Mutating a Minibinder Against an Archaeal Ferredoxin-Type Domain

The binder covers a surface made of short helices, a cysteine-bearing loop and two stretches near the ends of the target chain, where hydrophobic side chains lie among charged groups and exposed backbone. The target is a 4Fe-4S ferredoxin-type domain-containing protein from a Candidatus Bathyarchaeota archaeon, and the sequence may represent just one of its domains.

Target: MSNRLIFKTRTCEVIIDYDKCIAPKCRFTCVKADRLYGRSILKIADGKPVLAVSMDEASRICNECLACEIHCEWSGGKAVKVVVPL

Starting minibinder, 93 residues: SLLELEFMRFVANIPYMSFNDALSELDRLAREFIKKGGPMSEKMAAAAARNLIIEFKSQGQADEVTSKIREIYKKYGYSESFISKIIKKFLSQ

Predicted structure:
Amino acid sequence: MSNRLIFKTRTCEVIIDYDKCIAPKCRFTCVKADRLYGRSILKIADGKPVLAVSMDEASRICNECLACEIHCEWSGGKAVKVVVPL
Amino acid sequence: SLLELEFMRFVANIPYMSFNDALSELDRLAREFIKKGGPMSEKMAAAAARNLIIEFKSQGQADEVTSKIREIYKKYGYSESFISKIIKKFLSQ
Repeated sequence: MSNRLIFKTRTCEVIIDYDKCIAPKCRFTCVKADRLYGRSILKIADGKPVLAVSMDEASRICNECLACEIHCEWSGGKAVKVVVPL
Repeated sequence: SLLELEFMRFVANIPYMSFNDALSELDRLAREFIKKGGPMSEKMAAAAARNLIIEFKSQGQADEVTSKIREIYKKYGYSESFISKIIKKFLSQ
């Protein structure tokens, strides 16, 4: 649990595992996907994807579209997981 | 896959669609996934339902949208327990 970004959304939890993240090699595909389909809650800082907004704001505005996970699966290190606690 | 791109575009576009267009598109995508590789994952099905319920509940159509999601997802083989869980969870949002 040591090297991860974890944040809540309205109905999910998003986890970015920096041990699996291959940024910048993927050209930050999760950040780009979030801009195209999401609400621009991710940004690039220090060579890795991080929150562009507070955790409280991310939880309110994230549309849970899964685009960050899907793109990281396609073109990244499979580091982004969206967990749906049902 | 091209269907996953269509899915992400659909979810992003729900706030700009009429009720009939949005639910028809959900039905079409669910059908296309089955035809081309297998049903949308439960995670994807939940993401679509969440966005539809939040949008159309805000327009006073909570009963209509949940009824239609239940109808569509039953048709495409999602379990009643899964469907009921996601509807209950997202109506409270």

Binding was never measured; every structure and outcome here comes from a predictive model.

At the outset, binder helix 1 lies against the target's helices, with M8 nestled among target Y37, A67, I70, H71 and W74. Helix 3 runs along the target loop from N63 to L66, and helix 5 meets target T11, P85 and L86. Mutations always refer to the binder, and each mutant is built from and compared with the incumbent, the best design so far.

1. The predicted affinity conferred by K43L+R50W trails that of the starting design by a wide margin. Binder K43 forms a salt bridge with target E69, hydrogen-bonds to the backbone of V82 and rests against L66 and V84; leucine keeps only the L66 contact. Binder R50 pairs with target E64, hydrogen-bonds to the N63 backbone and lies against the like-charged R10; tryptophan exchanges all this for contact with V84. The lost polar bonds probably outweigh the new packing, including some gained by helix 1. Neither mutation is kept.

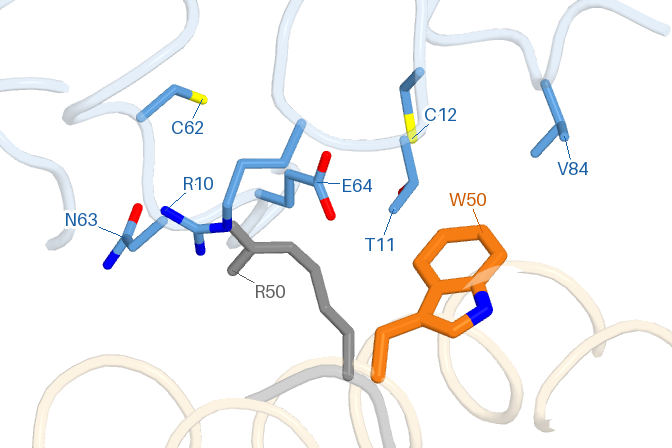
R50W near target R10, N63, E64 and V84, with the old side chain gray, the new one orange and target residues blue, as in all close-ups. In every panel, a dashed line is a polar contact in that particular model; only those that persist from model to model count as bonds in the text.

2. E4K+Q93R has essentially no effect on predicted binding. Like the glutamate it replaces, binder K4 lies against target I70 and W74, but it lacks the hydrogen bond to W74. At the binder's C terminus, Q93 touches target T11, whereas arginine only grazes R10. Tolerance of a charge reversal suggests that packing matters more than charge at position 4. The incumbent stands.

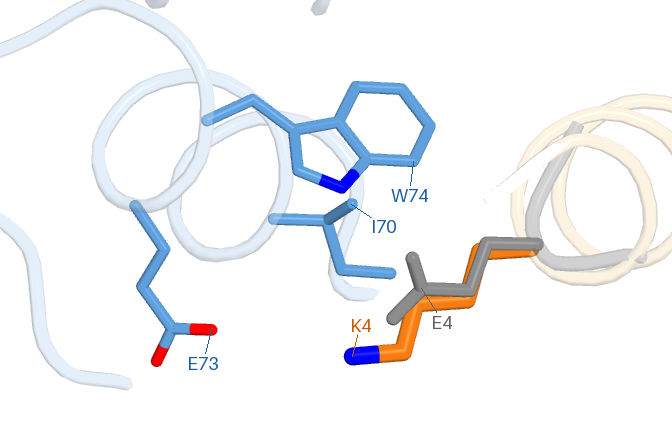
E4K beside target I70, E73 and W74.

3. Incorporating A12L+R50M is expected to reduce affinity. Binder L12 meets target Y37 just as alanine does, finding no new partner. Methionine at 50 still touches target E64 but can supply neither the salt bridge nor the hydrogen bond to the N63 backbone. Together with mutant 1, this hints that position 50 needs a charged hydrogen-bond donor, although A12L may share the cost. Both are discarded.

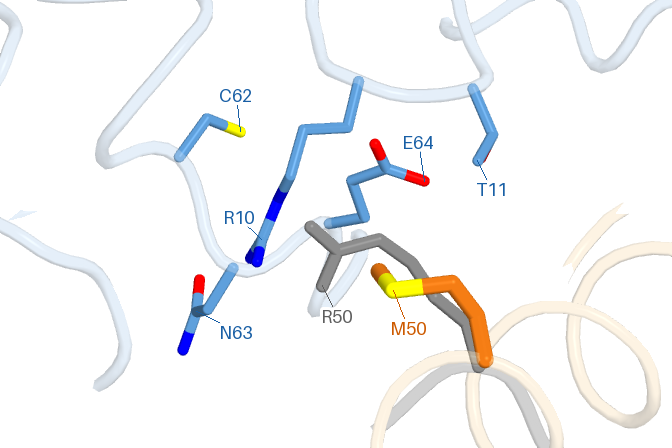
R50M among target R10, T11, C62, N63 and E64.

4. Under L5R+K89F, the modelled interface becomes stronger. Binder K89 touches target T11 and hydrogen-bonds to the P85 backbone. Phenylalanine gives up that bond but lies against T11, P85 and L86, a largely nonpolar patch well suited to a ring. At binder position 5, leucine's packing against target W74 gives way to arginine's light contact with Y37 and W74. The ring is the more obvious explanation, but the effects are not separated. This mutant becomes the incumbent.

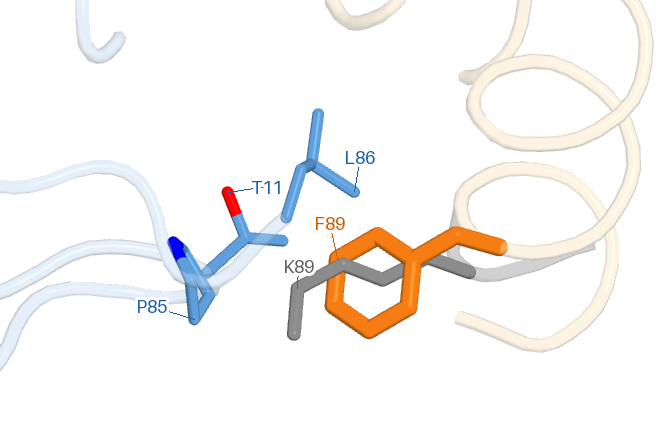
K89F with target T11, P85 and L86.

5. Per the model, F7M+K43G probably impairs recognition of the target severely. The mutant cannot be placed reliably on the target, so its contacts are unknown. In the incumbent, binder F7 only brushes target C65 and L66, while K43 holds E69 and the V82 backbone. Glycine removes that side chain and tends to destabilize helices, making K43G the likelier cause. The incumbent is retained.

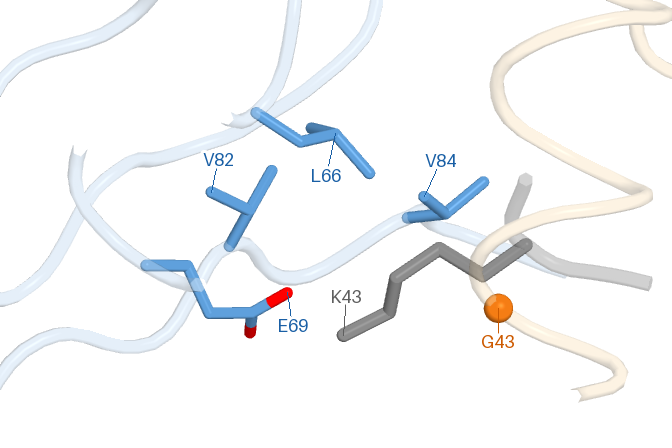
K43G and target L66, E69, V82 and V84.

6. The computed affinity conferred by S1N+K85R about equals that of the incumbent. Asparagine at the binder's N terminus settles against target W74, which serine scarcely reaches. Meanwhile, replacing binder K85 with arginine loosens contact with target L86. These peripheral changes may be unimportant or may cancel, and neither is carried forward.

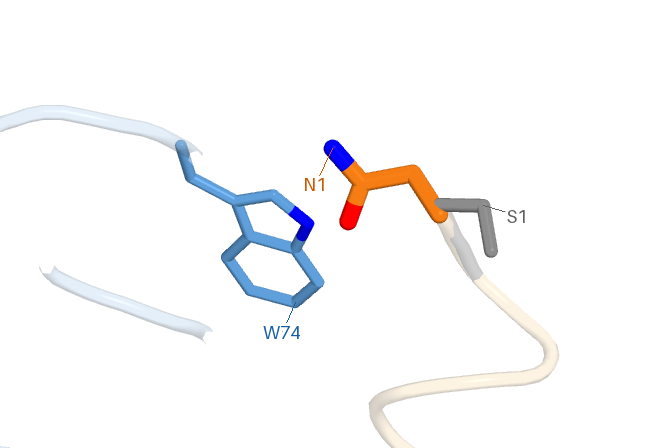
S1N next to target W74.

7. R5L+A46I weakens predicted binding. Restoring leucine at binder position 5 restores packing against target W74. Isoleucine at 46 reaches target V84 and L86, where alanine hardly touches L86. Both changes add hydrophobic contact, so the contacts do not explain the decline. The incumbent keeps R5 and A46.

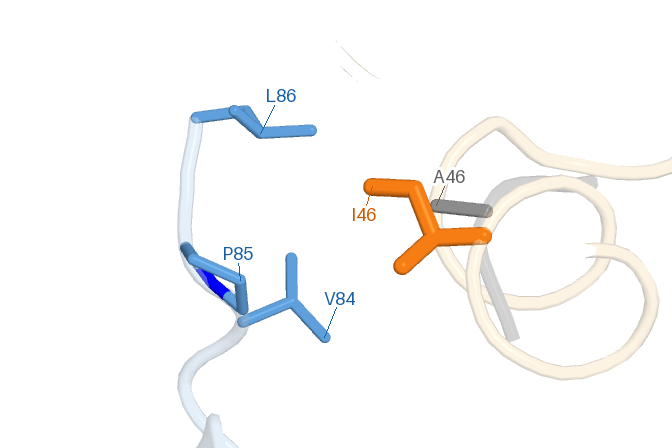
A46I facing target V84, P85 and L86.

8. Incorporating A47S+K85R is not expected to alter affinity appreciably. Serine preserves the contact of binder A47 with target L66, and its small hydroxyl group allows a hydrogen bond to the E64 backbone. Binder R85 again makes only glancing contact with target L86. The new bond may merely repay the cost of taking a hydroxyl out of water. The incumbent is unchanged.

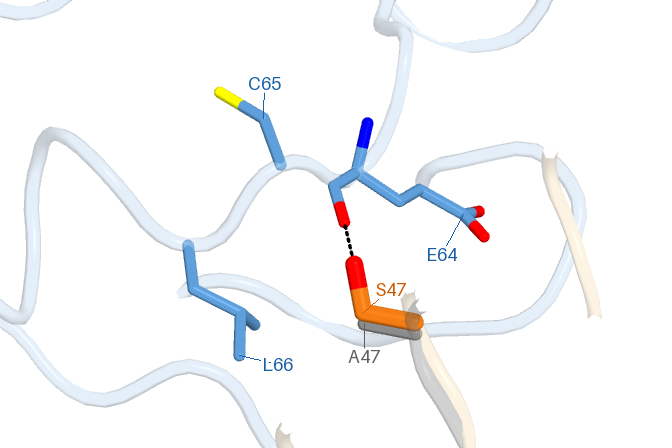
A47S alongside target E64, C65 and L66.

9. Under K36S+I54F, the interface is predicted to become stronger. Binder position 36, in helix 2, makes no lasting target contact as lysine or serine. Position 54 lies against target R10 before and after, while binder Q93 loses contact with target T11. An aromatic face can interact favorably with arginine's flat, charged end, which might explain the gain, although an indirect effect of K36S remains possible. Both mutations enter the incumbent.

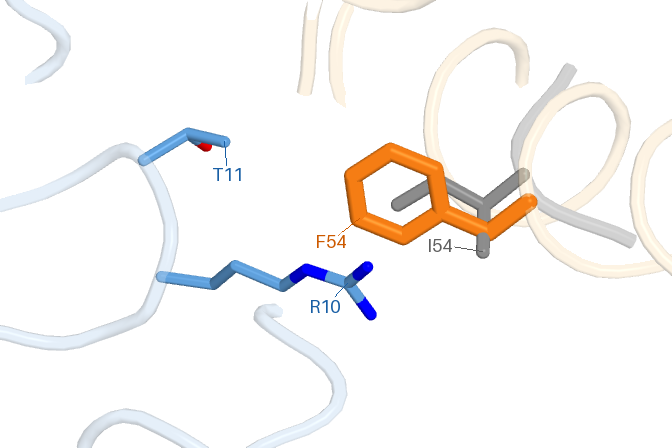
I54F near target R10 and T11.

10. Per the model, R5V+F54D probably impairs recognition of the target. Binder R5 rests against target W74 in this incumbent, and valine does likewise. Aspartate at 54 replaces the ring's packing against target R10 with a salt bridge, and binder Q93 regains target T11. An exposed ion pair may be worth less than the packing it displaces, but valine, a poor helix former, could also contribute. The mutant is set aside.

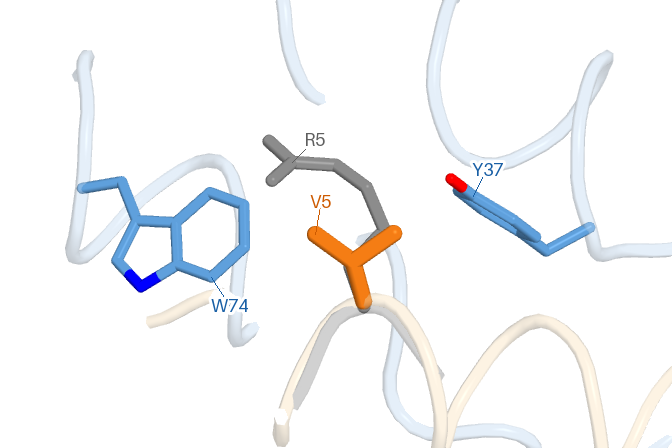
R5V with target Y37 and W74.

11. The predicted affinity conferred by K43R+N51H falls far below that of the incumbent. No dependable binding arrangement emerges. Arginine keeps the charge of binder K43, but its broader tip may not fit between target E69 and the V82 backbone. Histidine may likewise fail to reproduce the hydrogen bond from binder N51 to the target's N63 backbone. Either change could be responsible, and neither is adopted.

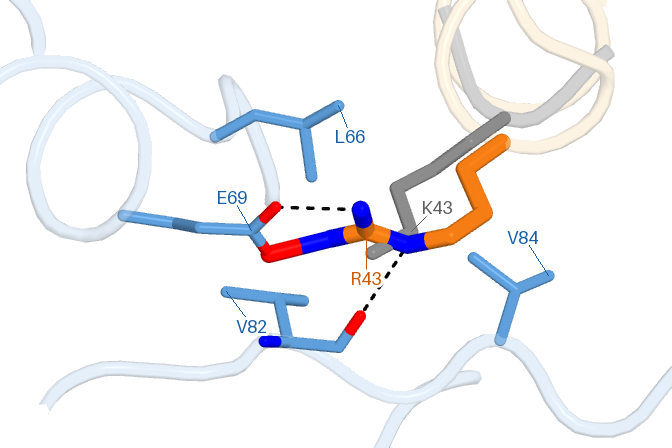
K43R and target L66, E69, V82 and V84.

12. A46I+K85R improves predicted binding. Binder A46 has no persistent contact here, whereas isoleucine reaches the hydrophobic run of target V84, P85 and L86. Binder R85 again loosens its contact with L86. Elsewhere, binder F90 gains target P85, and binder R50 no longer sits close to the positive charge of target R10. Since K85R appears in two neutral mutants, I46 is the likelier contributor. Its different showing in mutant 7 could reflect the accompanying R5L or the earlier background. This pair joins the incumbent.

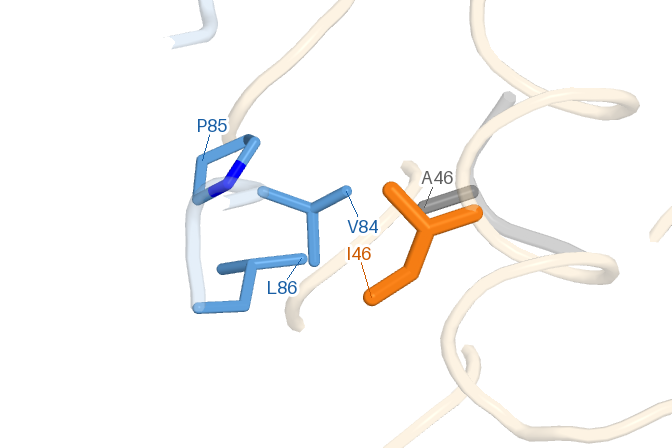
A46I facing target V84, P85 and L86.

13. Incorporating E4D+F7N is expected to reduce affinity sharply. The shorter binder D4 still touches target I70 and W74 but loses the hydrogen bond to W74, and N7 loses phenylalanine's faint contact with target C65 and L66. Binder I46 also leaves target V84, while F90 gains L86. Mutant 2 tolerates losing the same hydrogen bond, so these small changes hardly explain the drop. Aspartate and asparagine both favor helices less than the residues they replace and may unsettle helix 1. Both are dropped.

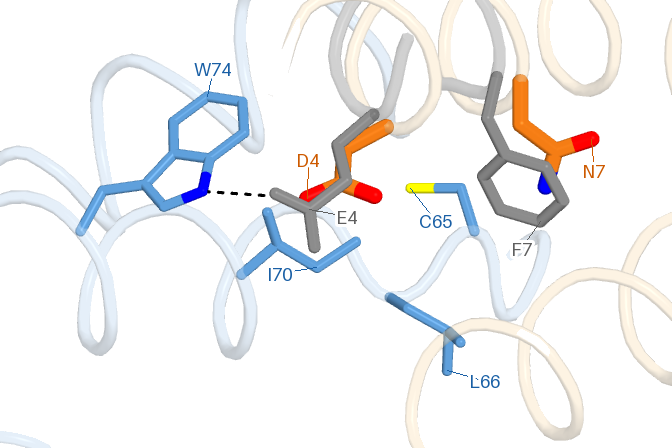
E4D+F7N with target C65, L66, I70 and W74.

14. Under A47T+Q61R, the computed interface becomes weaker. Threonine retains the contact of binder A47 with target L66 and adds C65, but without serine's hydrogen bond to the E64 backbone. Binder position 61, in helix 4, has no stable target contact in either form. Threonine's branched side chain may crowd the target loop. The incumbent stands.

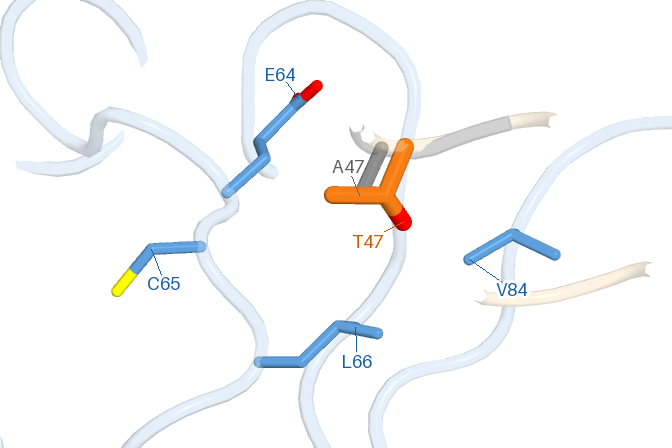
A47T beside target E64, C65, L66 and V84.

15. Per the model, L23M+A47T probably impairs recognition of the target. Neither leucine nor methionine at binder position 23, in helix 2, engages the target consistently. Binder T47 again presses against target C65 and L66. A similar loss with a different partner mutation points toward the threonine, and the mutant is not kept.

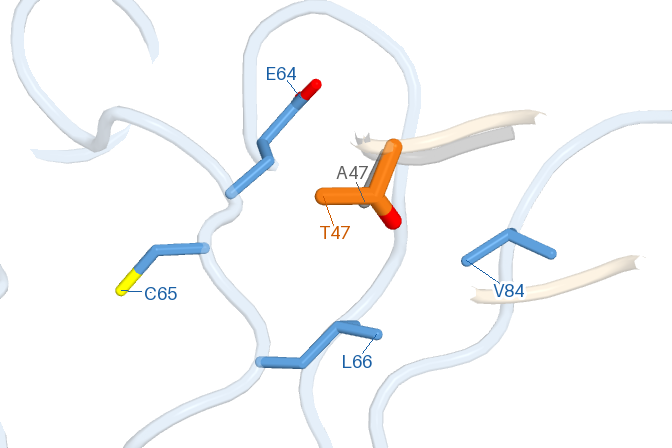
A47T near target E64, C65, L66 and V84.

16. The modelled affinity conferred by A47T+S58A trails that of the incumbent. Binder position 58, farther along helix 3, makes no sustained target contact before or after. Alanine usually favors a helix, yet any such benefit fails to offset the apparent cost of placing T47 against target C65 and L66. The incumbent remains.

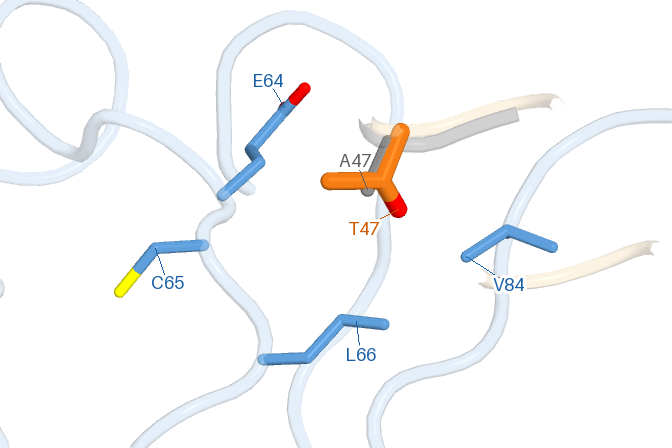
A47T with target E64, C65, L66 and V84.

17. S24K+A47T weakens predicted binding. The added charge at binder position 24 finds no regular partner on the target, nor does the original serine. Binder T47 meets target C65 and L66 as before, and binder R50 gains a hydrogen bond to the target's E64 backbone. Even that bond does not compensate, and both mutations are discarded.

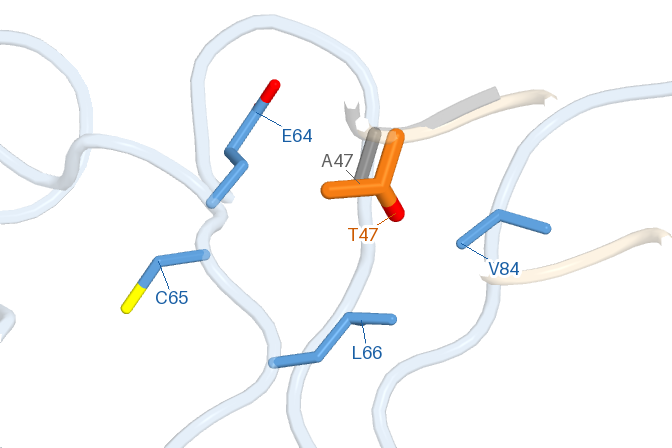
A47T facing target E64, C65, L66 and V84.

18. Incorporating N20D+A47T is expected to reduce affinity. Binder position 20 forms no steady target contact as asparagine or aspartate, while T47 again adds target C65 to L66. A47T is never tested alone, but its recurrence with unrelated partners strongly suggests that it causes the loss. Alanine, and apparently serine, fit where a branched side chain does not. The incumbent is retained.

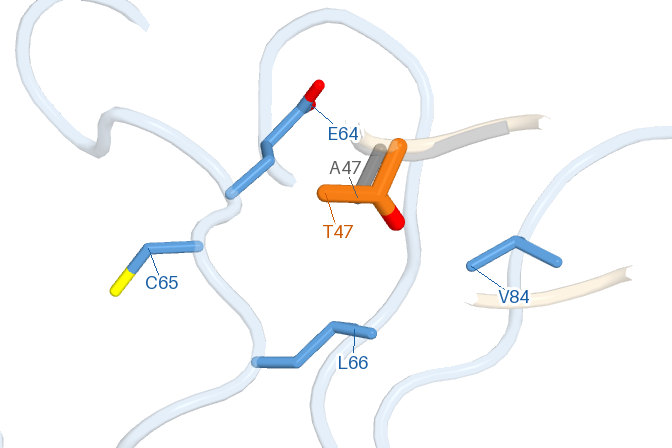
A47T alongside target E64, C65, L66 and V84.

The best design overall is mutant 12, which carries L5R+K36S+A46I+I54F+K85R+K89F. Its interface is modelled with confidence, and its predicted binding is far better than that of the starting design.

Final sequence: SLLEREFMRFVANIPYMSFNDALSELDRLAREFIKSGGPMSEKMAIAAARNLIFEFKSQGQADEVTSKIREIYKKYGYSESFISRIIKFFLSQ

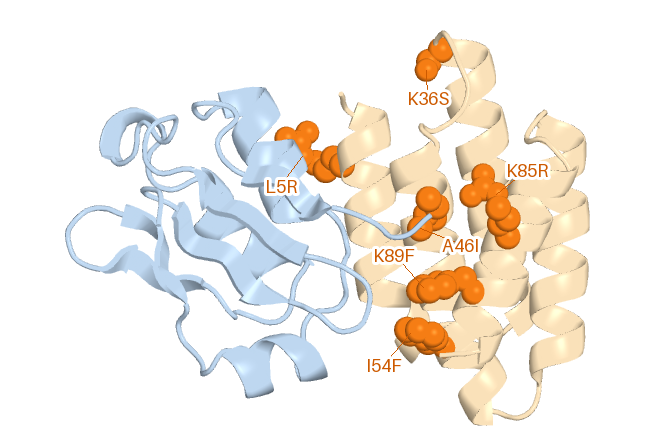
The whole final complex, with the target pale blue, the binder pale orange and side chains that differ from the start shown as orange spheres.

For this target, the predictions favor a polar center flanked by hydrophobic packing, though paired mutations leave individual contributions uncertain. In helix 3, they favor lysine at 43 for target E69 and the V82 backbone, arginine at 50 for E64 and the neighboring backbone, and asparagine at 51 for the N63 backbone. Position 47 should stay small against target L66.

Around this center, the favored binder has isoleucine at 46 and phenylalanine at 89 over the target's hydrophobic tail, supported by I86 and F90, and phenylalanine at 54 against target R10 and T11. Helix 1 covers the patch around target Y37, I70 and W74, with long side chains at 4 and 5 and with M8, which is never varied, in the middle.

The predictions argue against replacing K43, even with arginine, against hydrophobic residues at 50 and against threonine at 47. They also discourage aspartate at 54 and short polar residues placed together at 4 and 7.